Learning what a nanobody needs to bind adenosine deaminase

The target is adenosine deaminase from Francisella tularensis.

Target sequence: MQTKEGLERVAFEFVEDHALDNVIYVEARFCPYFHRNQDLSYAEIIESISAGFARAKQKYDIEAGILVCGMYSLSDDINLELAELCTKYSQIVGYDVAGMDIAGDVSKVLPRTLEFLRNNNVKFTVHSGEFSSISNIKASILSGASRIGHGCNLYKTKDLDLLCEVIALLIDRNIHIESNVSSNVALGIVDSFENHSYQKMLADNISIALNTDDRLMLRNITMTDEYYNAYLKNNLSFEIWLL

Starting nanobody, the first template: QVQLVESGGGLVQPGGSLRLSCAASGSDFSRNIMGWYRQAPGKQRELVAHIAPNDQANYADSVKGRFTISRDNAKNTVYLQMNSLKPEDTAVYYCNEERPPGLFIVSRSGGPYFSWGQGTQVTVSS

Predicted structure:
């Protein structure tokens, strides 16, 4: 049952769970379109979640922001309406294009939404390189994304000129790769922690953050389970956490 | 394990109608996004329609006003009613189940984020 009280409670519990896991900053990623109905507007959804965040921040030393998700599967009109929320509420810290990148070029699927995000300086993540090739990673970068969700297919191209171009763009624009090592192994996208492409990304000086699909977890100088697994299996140094 | 089984495809004349069905098993159907995608020969798979857990529907522009998506949570079944069919609607139609991104995580260890059916052929020819 989706109610204002239910959304507030879930938002409070989300932040509480992360605070108890020693997280000091969390971004709650969700798509408001799937919570909206006749009795629950976008405004009421955002305000209810914000109230849950505010209550958790009174009890715990943690900061929380909202990432509004659009979807490849939603029309550009619906995605644009979602993107417009990012300029109306200070609790919304960014936008995320979620779902399957099977259609490929995000700039052809969501051109008006991407233009709005750029013109309004909304930071955004694009999920790319999970079910498609390096070309969608490039399209996401050129569209102005500040972060790439997954990106695990970056090194699967045989086009070395394109690979070098994309790596240079990632570095030059300081674009972060959000990777979920445990989820990618569970989905069968990679065959083990030892073979995950993030070790190659670190060797090429690409900025990386390890997270679960529904949250971004960063610890000051402490390690999450995702980072610890990557450290043990891939000989990652602790200094990478401080970058 | 999630299984999606489509039915109801076939050959139809332009202007005709078909109703596709997709029965789901092994999932928390009522909480997931159900969708129909299609793929014509030599083309990329494209969204036709989806229906959210809150029963909100979204349609590709090319099918608005002609197609209707609906769901029956008691039967774990999603439907696509296709009216006023055109030759350009000819494709394999795939059922899709997607776990919505959000605060209500259905299950991370119990299955994939996405599941596809095997597809059903729809052919519209004069």
């Amino acid at each position: 049952m989706q109610t204002k009280e239910g959304l507030e409670r879930v938002a409070f519990e989300f932040v509480e769970d992360h605070a108890l896991d020693n997280v000091i900053y969390v971004e709650a990623r969700f798509c408001p379109y799937f919570h909206r109905n006749q009795d629950l507007s976008y405004a009421e959804i955002i305000e209810s979640i914000s109230a849950g965040f505010a209550r958790a921040k009174q009890k715990y030393d943690i900061e929380a922001g909202i990432l509004v998700c659009g979807m490849y599967s939603l029309s550009d009109d619906i995605n644009l309406e979602l993107a417009e929320l990012c300029t109306k509420y200070s609790q919304i810290v960014g936008y995320d294009v979620a779902g399957m990148d099977i259609a490929g070029d995000v700039s052809k699927v969501l051109p008006r939404t991407l233009e709005f995000l750029r013109n309004n300086n909304v930071k955004f993540t694009v999920h790319s390189g999970e079910f498609s090739s390096i070309s969608n990673i490039k399209a996401s970068i050129l569209s102005g994304a500040s972060r790439i969700g997954h990106g695990c297919n970056l090194y699967k191209t045989k086009d070395l000129d394109l690979l070098c171009e994309v790596i240079a763009l990632l570095i030059d624009r300081n674009i972060h790769i959000e990777s979920n090592v445990s989820s990618n192994v569970a989905l069968g996208i990679v065959d083990s922690f030892e073979n995950h492409s993030y070790q190659k990304m670190l060797a090429d000086n690409i900025s990386i953050a390890l997270n679960t699909d529904d949250r971004l977890m960063l610890r000051n100088i402490t390690m999450t389970d995702e980072y610890y697994n990557a450290y043990l299996k891939n000989n990652l140094s602790f200094e990478i956490w401080l970058l | 394990q999630v299984q999606l089984v489509e039915s109801g495809g076939g050959l139809v004349q332009p202007g005709g109608s078909l109703r596709l069905s997709c029965a789901a098993s092994g999932s928390d159907f009522s909480r997931n996004i159900m969708g129909w995608y299609r793929q014509a020969p030599g083309k990329q798979r494209e969204l036709v329609a989806h229906i959210a857990p809150n029963d909100q529907a979204n349609y590709a522009d090319s099918v608005k006003g002609r197609f209707t998506i609906s769901r029956d949570n008691a039967k774990n079944t999603v439907y696509l009613q296709m009216n006023s069919l055109k030759p350009e609607d000819t494709a394999v139609y795939y059922c899709n189940e997607e776990r919505p991104p959000g605060l209500f995580i259905v299950s991370r260890s119990g299955g994939p984020y996405f599941s596809w059916g095997q597809g059903t052929q729809v052919t519209v020819s004069s």

Every structure and every outcome below is a structure prediction model's opinion of the interface, not a laboratory measurement. Residues are numbered sequentially along each chain.

1. Q: Is predicted binding to the target worse or better with P101F, a change in the binder's CDR3 loop?
A: Worse, so the template stays as it is. Neither the template nor the mutant settles into a pose the model trusts, so no contact explains the result. One inference is that a large, flat phenylalanine is harder to accommodate here than compact proline.

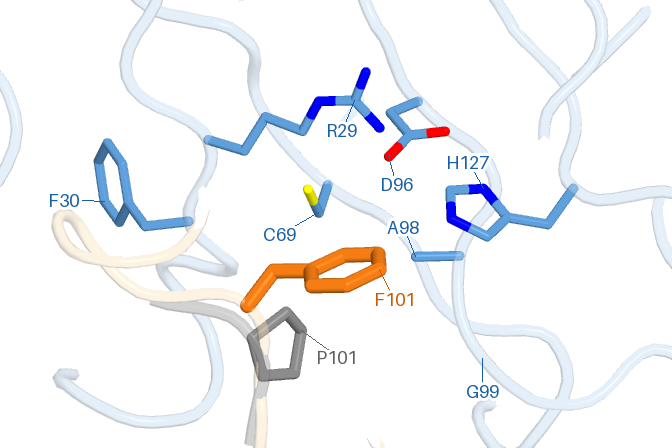
Close-up of P101F, with the old side chain gray, the new one orange, and target residues Arg29, Phe30, Cys69, Asp96, Ala98, Gly99 and His127 blue. Each close-up shows one of several predicted models, with close polar atoms joined by dashes; the description keeps to bonds found in a majority of the models.

2. Q: Is the H50Y mutant, changed in CDR2, predicted to bind the target worse?
A: No, about equally, and the template is kept. The placement of residue 50 is uncertain both before and after, so the contacts cannot say why. Histidine and tyrosine are both ring-bearing and partly polar, which may be why the swap matters little.

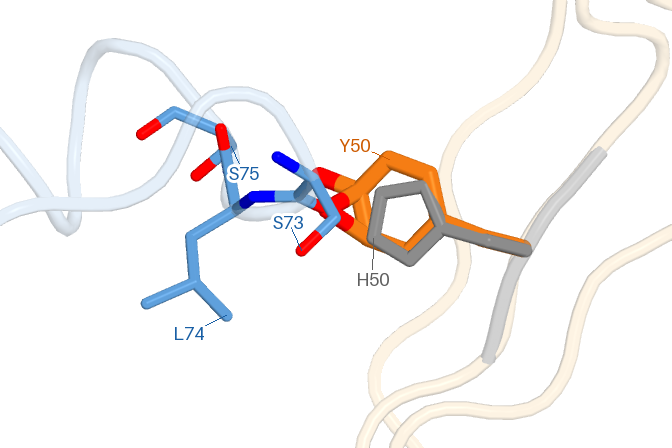
Close-up of H50Y, the old binder laid onto the new pose, with target residues Ser73, Leu74 and Ser75.

3. Q: Quick q: does P101Y, in CDR3, make the binder bind the target better, by prediction?
A: No, it is predicted to bind worse, and the template does not change. Again there is no reliable pose to read on either side. Tyrosine is as bulky as phenylalanine but carries a hydroxyl, and that polar group does not rescue the change. Size is therefore a plausible culprit, though not a proven one.

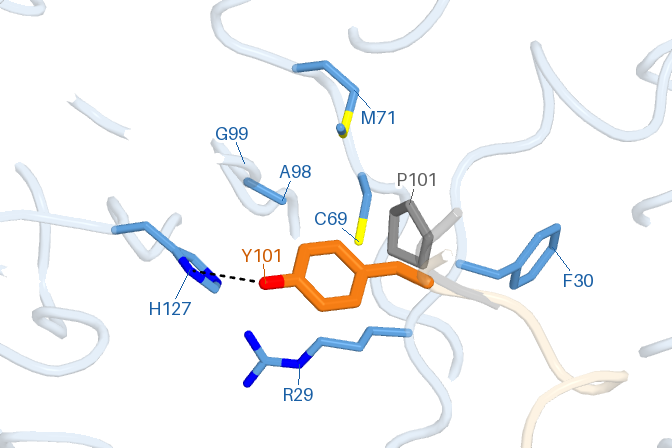
Close-up of P101Y, with target residues Arg29, Phe30, Cys69, Met71, Ala98, Gly99 and His127.

4. Q: Is the E98I mutant, changed near the start of CDR3, predicted to be the better binder here?
A: No, predicted worse; the template stands. The model is unsure of the pose with either residue, so the contacts leave this unexplained. Isoleucine does remove a negative charge and all the side chain's hydrogen-bonding ability, which may be the cost.

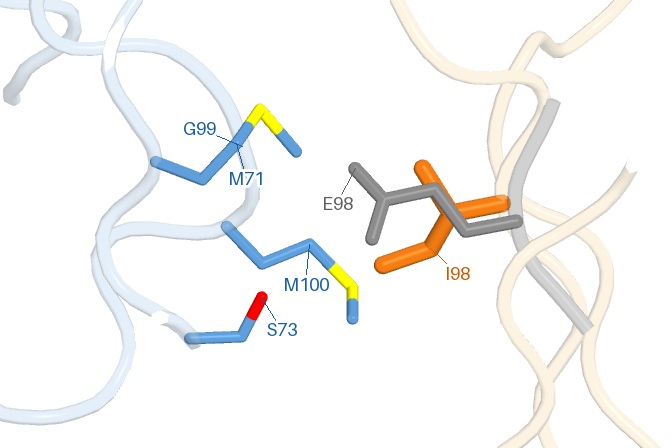
Close-up of E98I, with target residues Met71, Ser73, Gly99 and Met100.

5. Q: Is predicted binding to the target worse or better with A52S, in CDR2?
A: Neither; it is predicted unchanged, and the template remains. Alanine 52 has no dependable placement in the template, while the mutant's serine only grazes the target's Tyr33 and Phe34. Adding one small hydroxyl that finds no firm partner would be expected to change little.

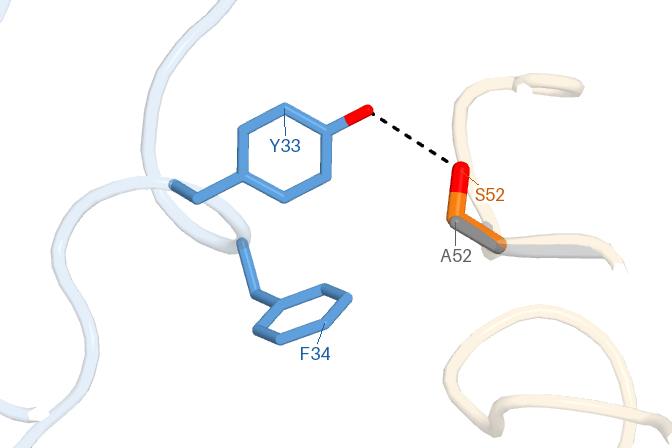
Close-up of A52S, the old binder laid onto the new pose, with target residues Tyr33 and Phe34.

6. Q: Is the N54D mutant, changed in CDR2, going to bind the target worse, by prediction?
A: No, better, and N54D becomes part of the template. Asn54 has no trusted position beforehand; Asp54 is modelled with a hydrogen bond to the target's Tyr33. The two side chains are nearly the same size, so the new negative charge is the likelier reason for the gain.

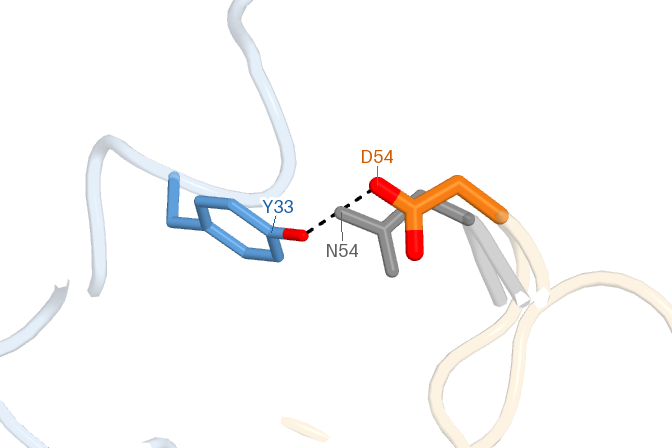
Close-up of N54D, the old binder laid onto the new pose, with target residue Tyr33.

7. Q: Quick q: does P53Y, right beside Asp54 in CDR2, make the binder bind the target better, by prediction?
A: Yes, predicted binding goes up, and the template now carries Tyr53 too. Pro53 only rests against the target's Phe34. Tyr53 lies against both Tyr33 and Phe34, and its side chain hydrogen-bonds to the backbone of Tyr33 and Arg36. The pose also shifts, bringing the binder's Asn58 to Ser75 and its Leu103 to His35. A side chain that is both aromatic and polar probably suits this mixed patch better than proline.

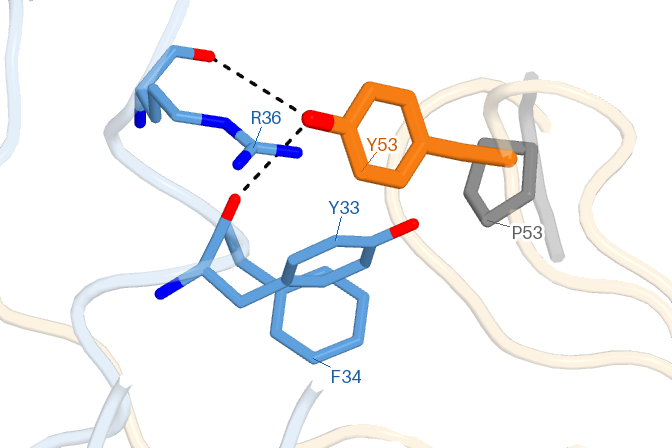
Close-up of P53Y, with target residues Tyr33, Phe34 and Arg36.

8. Q: Is the F114Y mutant, changed late in CDR3, predicted to be the better binder here?
A: No, predicted comparable, so Phe114 stays in the template. Phe114 sits against the target's Met100 and Phe131. Tyr114 keeps both, touches Gly99 as well, and adds side-chain hydrogen bonds to the backbone of Gly99 and Met100. Elsewhere, the binder's Pro101 reaches Phe30 while Asn58 loses Ser75. The extra polar contacts look useful, yet bring no predicted gain, and the contacts do not show why.

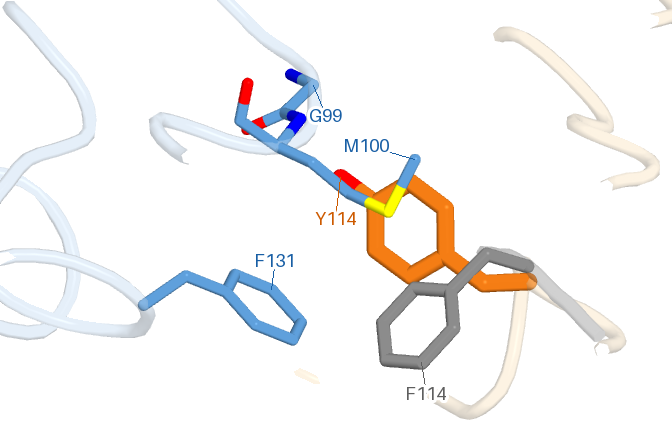
Close-up of F114Y, with target residues Gly99, Met100 and Phe131.

9. Q: Is predicted binding to the target worse or better with H50S, in CDR2?
A: Better, and Ser50 joins the template. His50 merely leans on the target's Ser73, whereas the side chain of Ser50 hydrogen-bonds to that residue's backbone. The pose shifts: the binder's Gln44, Leu103 and Phe104 gain Ala103, Val10 and Ala11, while Pro100 loses Met71 and backbone hydrogen bonds to Cys31 and His35 disappear. A small polar side chain probably fits this spot better than a bulky ring.

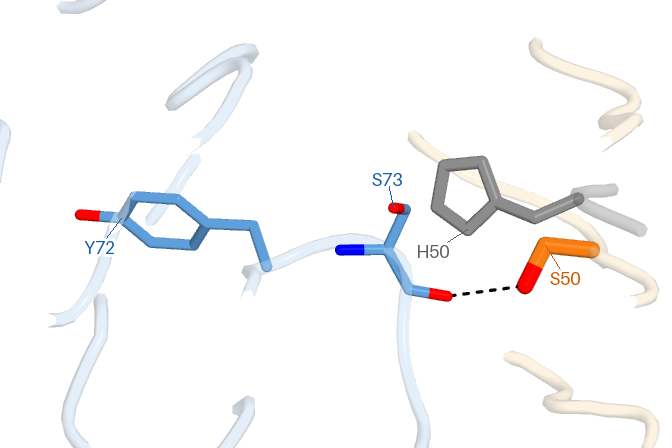
Close-up of H50S, with target residues Tyr72 and Ser73.

10. Q: Is the A57V mutant, changed in CDR2, going to bind the target worse, by prediction?
A: No, about equally, and the template keeps Ala57. Neither alanine nor valine holds a steady contact with the target, so a little extra greasy bulk has nothing to act on directly. Nearby, the binder's Asn58 gains a side-chain hydrogen bond to the backbone of Ser73, while Gln44 lets go of Ala103.

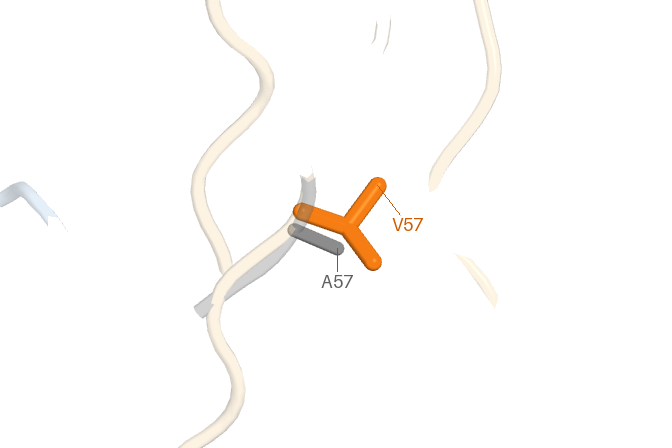
Close-up of A57V, where no target residue is close enough to be drawn.

11. Q: Quick q: does S50D, in CDR2, make the binder bind the target better, by prediction?
A: No, it is predicted to bind far worse, and Ser50 stays in the template. The hydrogen bond to the backbone of the target's Ser73 vanishes, leaving Asp50 with only a glancing touch. In the shifted pose, the binder's Asp54 also loses its salt bridge with Arg36, and Asn58 loses Ser75. The new negative charge is the likely problem, since aspartate is still fairly small and polar.

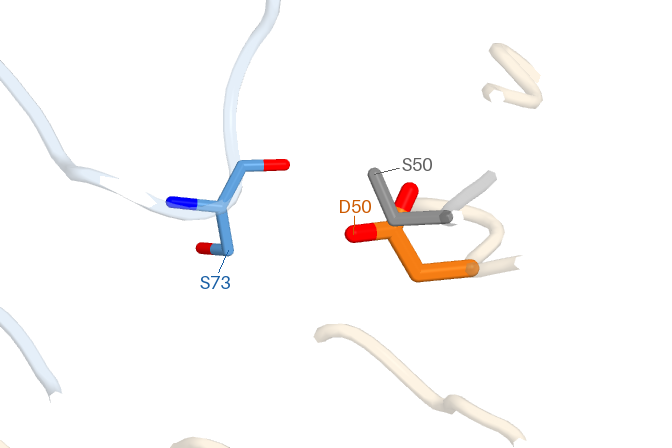
Close-up of S50D, with target residue Ser73.

12. Q: Is the F104M + Y113H mutant, with two changes in CDR3, predicted to be the better binder here?
A: No, predicted comparable, so neither change is kept. Phe104 fills a greasy pocket of the target, touching Ala11, Phe14, Ala28, Phe30, Ile49 and Phe53; Met104 touches Val10 instead. His113 gives up Tyr113's contact with Met217. Meanwhile, the binder's Asn58 and Glu98 gain side-chain hydrogen bonds to the backbone of Ser73 and Met100. Those gains may offset the losses, but the pair cannot show what each change does alone.

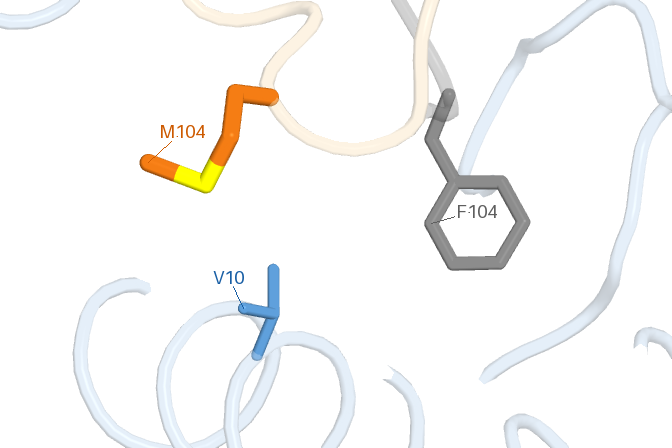
Close-up of F104M, the old binder laid onto the new pose, with target residue Val10.

13. Q: Is predicted binding to the target worse or better with S50G, in CDR2?
A: Worse, and the template holds on to Ser50. Glycine has no side chain, so the hydrogen bond to the backbone of the target's Ser73 goes, which is the likely reason. The pose shifts too: the binder's Phe104 loses Ala11 and Phe14, while Arg31 and Pro100 pick up Gln2 and Met71.

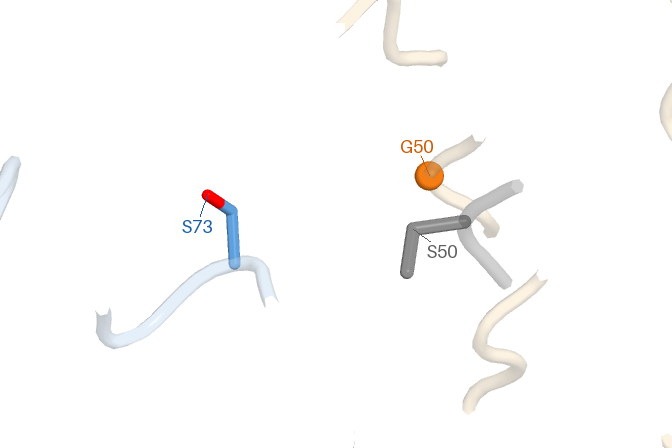
Close-up of S50G, with target residue Ser73.

14. Q: Is the I33M mutant, changed in CDR1, going to bind the target worse, by prediction?
A: No, about equally, and Ile33 stays in the template. Both side chains lie against the target's Phe34, Ser73 and Leu74. Isoleucine and methionine are both hydrophobic and similar in size, so a near tie is reasonable, even though the pose shifts and contacts elsewhere are traded.

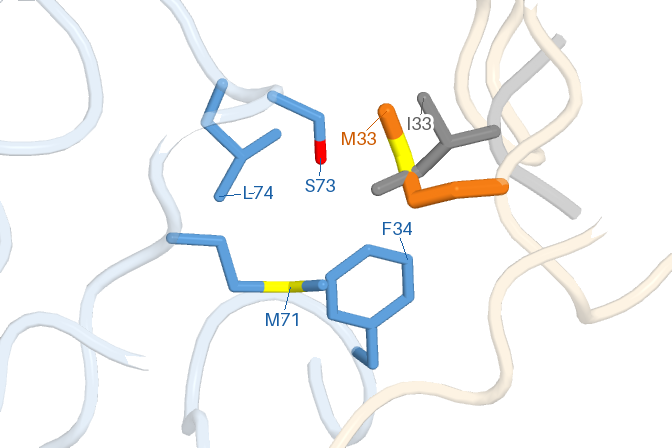
Close-up of I33M, with target residues Phe34, Met71, Ser73 and Leu74.

15. Q: Quick q: does P100F + V106G, a pair in CDR3, make the binder bind the target better, by prediction?
A: Yes, predicted binding goes up, and both changes enter the template. Pro100 touches only the target's Phe34; Phe100 covers Phe34 and Met71, a broader greasy contact that plausibly helps. Gly106 nearly gives up Val106's contact with Arg29. Because the changes come together, the gain cannot be assigned to either one.

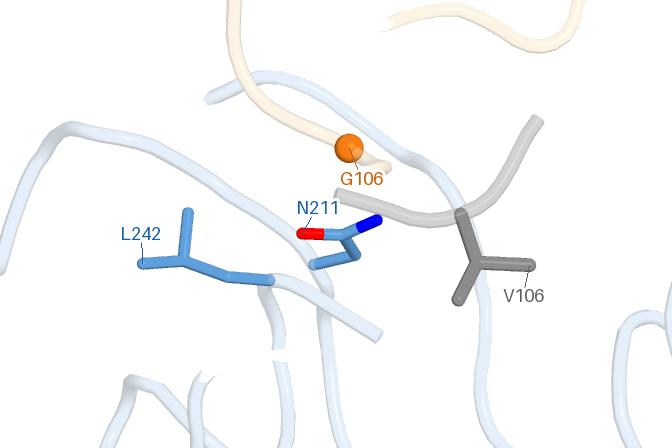
Close-up of V106G, the old binder laid onto the new pose, with target residues Asn211 and Leu242.

The best design is this last template, which carries H50S, P53Y, N54D, P100F and V106G. It is predicted to bind far better than the starting nanobody, with a confident modelled interface, though whether it really binds is unknown.

Final sequence: QVQLVESGGGLVQPGGSLRLSCAASGSDFSRNIMGWYRQAPGKQRELVASIAYDDQANYADSVKGRFTISRDNAKNTVYLQMNSLKPEDTAVYYCNEERFPGLFIGSRSGGPYFSWGQGTQVTVSS

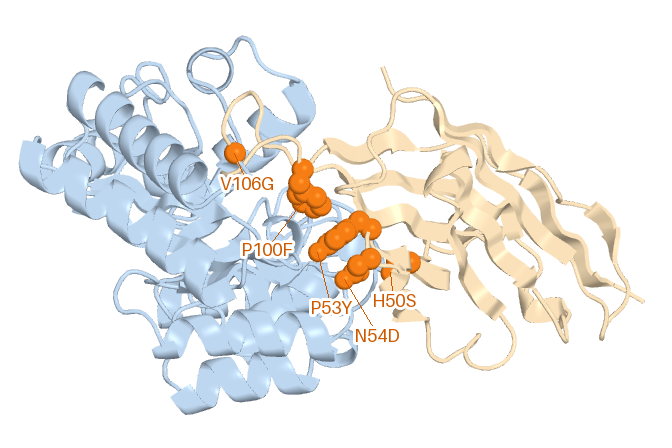
The whole final complex, with the target pale blue, the binder pale orange, and the side chains that differ from the start shown as orange spheres.

What does this target want from a binder? In CDR2, the predictions favor a small, neutral, hydroxyl-bearing side chain at position 50, facing the target's Ser73: serine beats histidine, glycine and especially aspartate. They favor tyrosine at 53, to combine ring contact with hydrogen bonds near Tyr33 and Arg36, and aspartate at 54, which bonds to Tyr33 and pairs with the positive charge of Arg36.

In CDR3, Leu103, Phe104 and Ile105 supply the greasy core, reaching residues such as Val10, Phe30 and Ile49. Phe104 may be replaceable, since methionine there, tested alongside Y113H, is predicted comparable. Phenylalanine at 100 with glycine at 106 is favored only as a pair.

The predictions advise against a negative charge or a missing side chain at 50. They also disfavor large aromatics at 101 and isoleucine at 98, though those were tried only on the starting design, whose pose is uncertain. Positions 33, 52, 57 and 114 tolerate the single changes tried, with no predicted gain.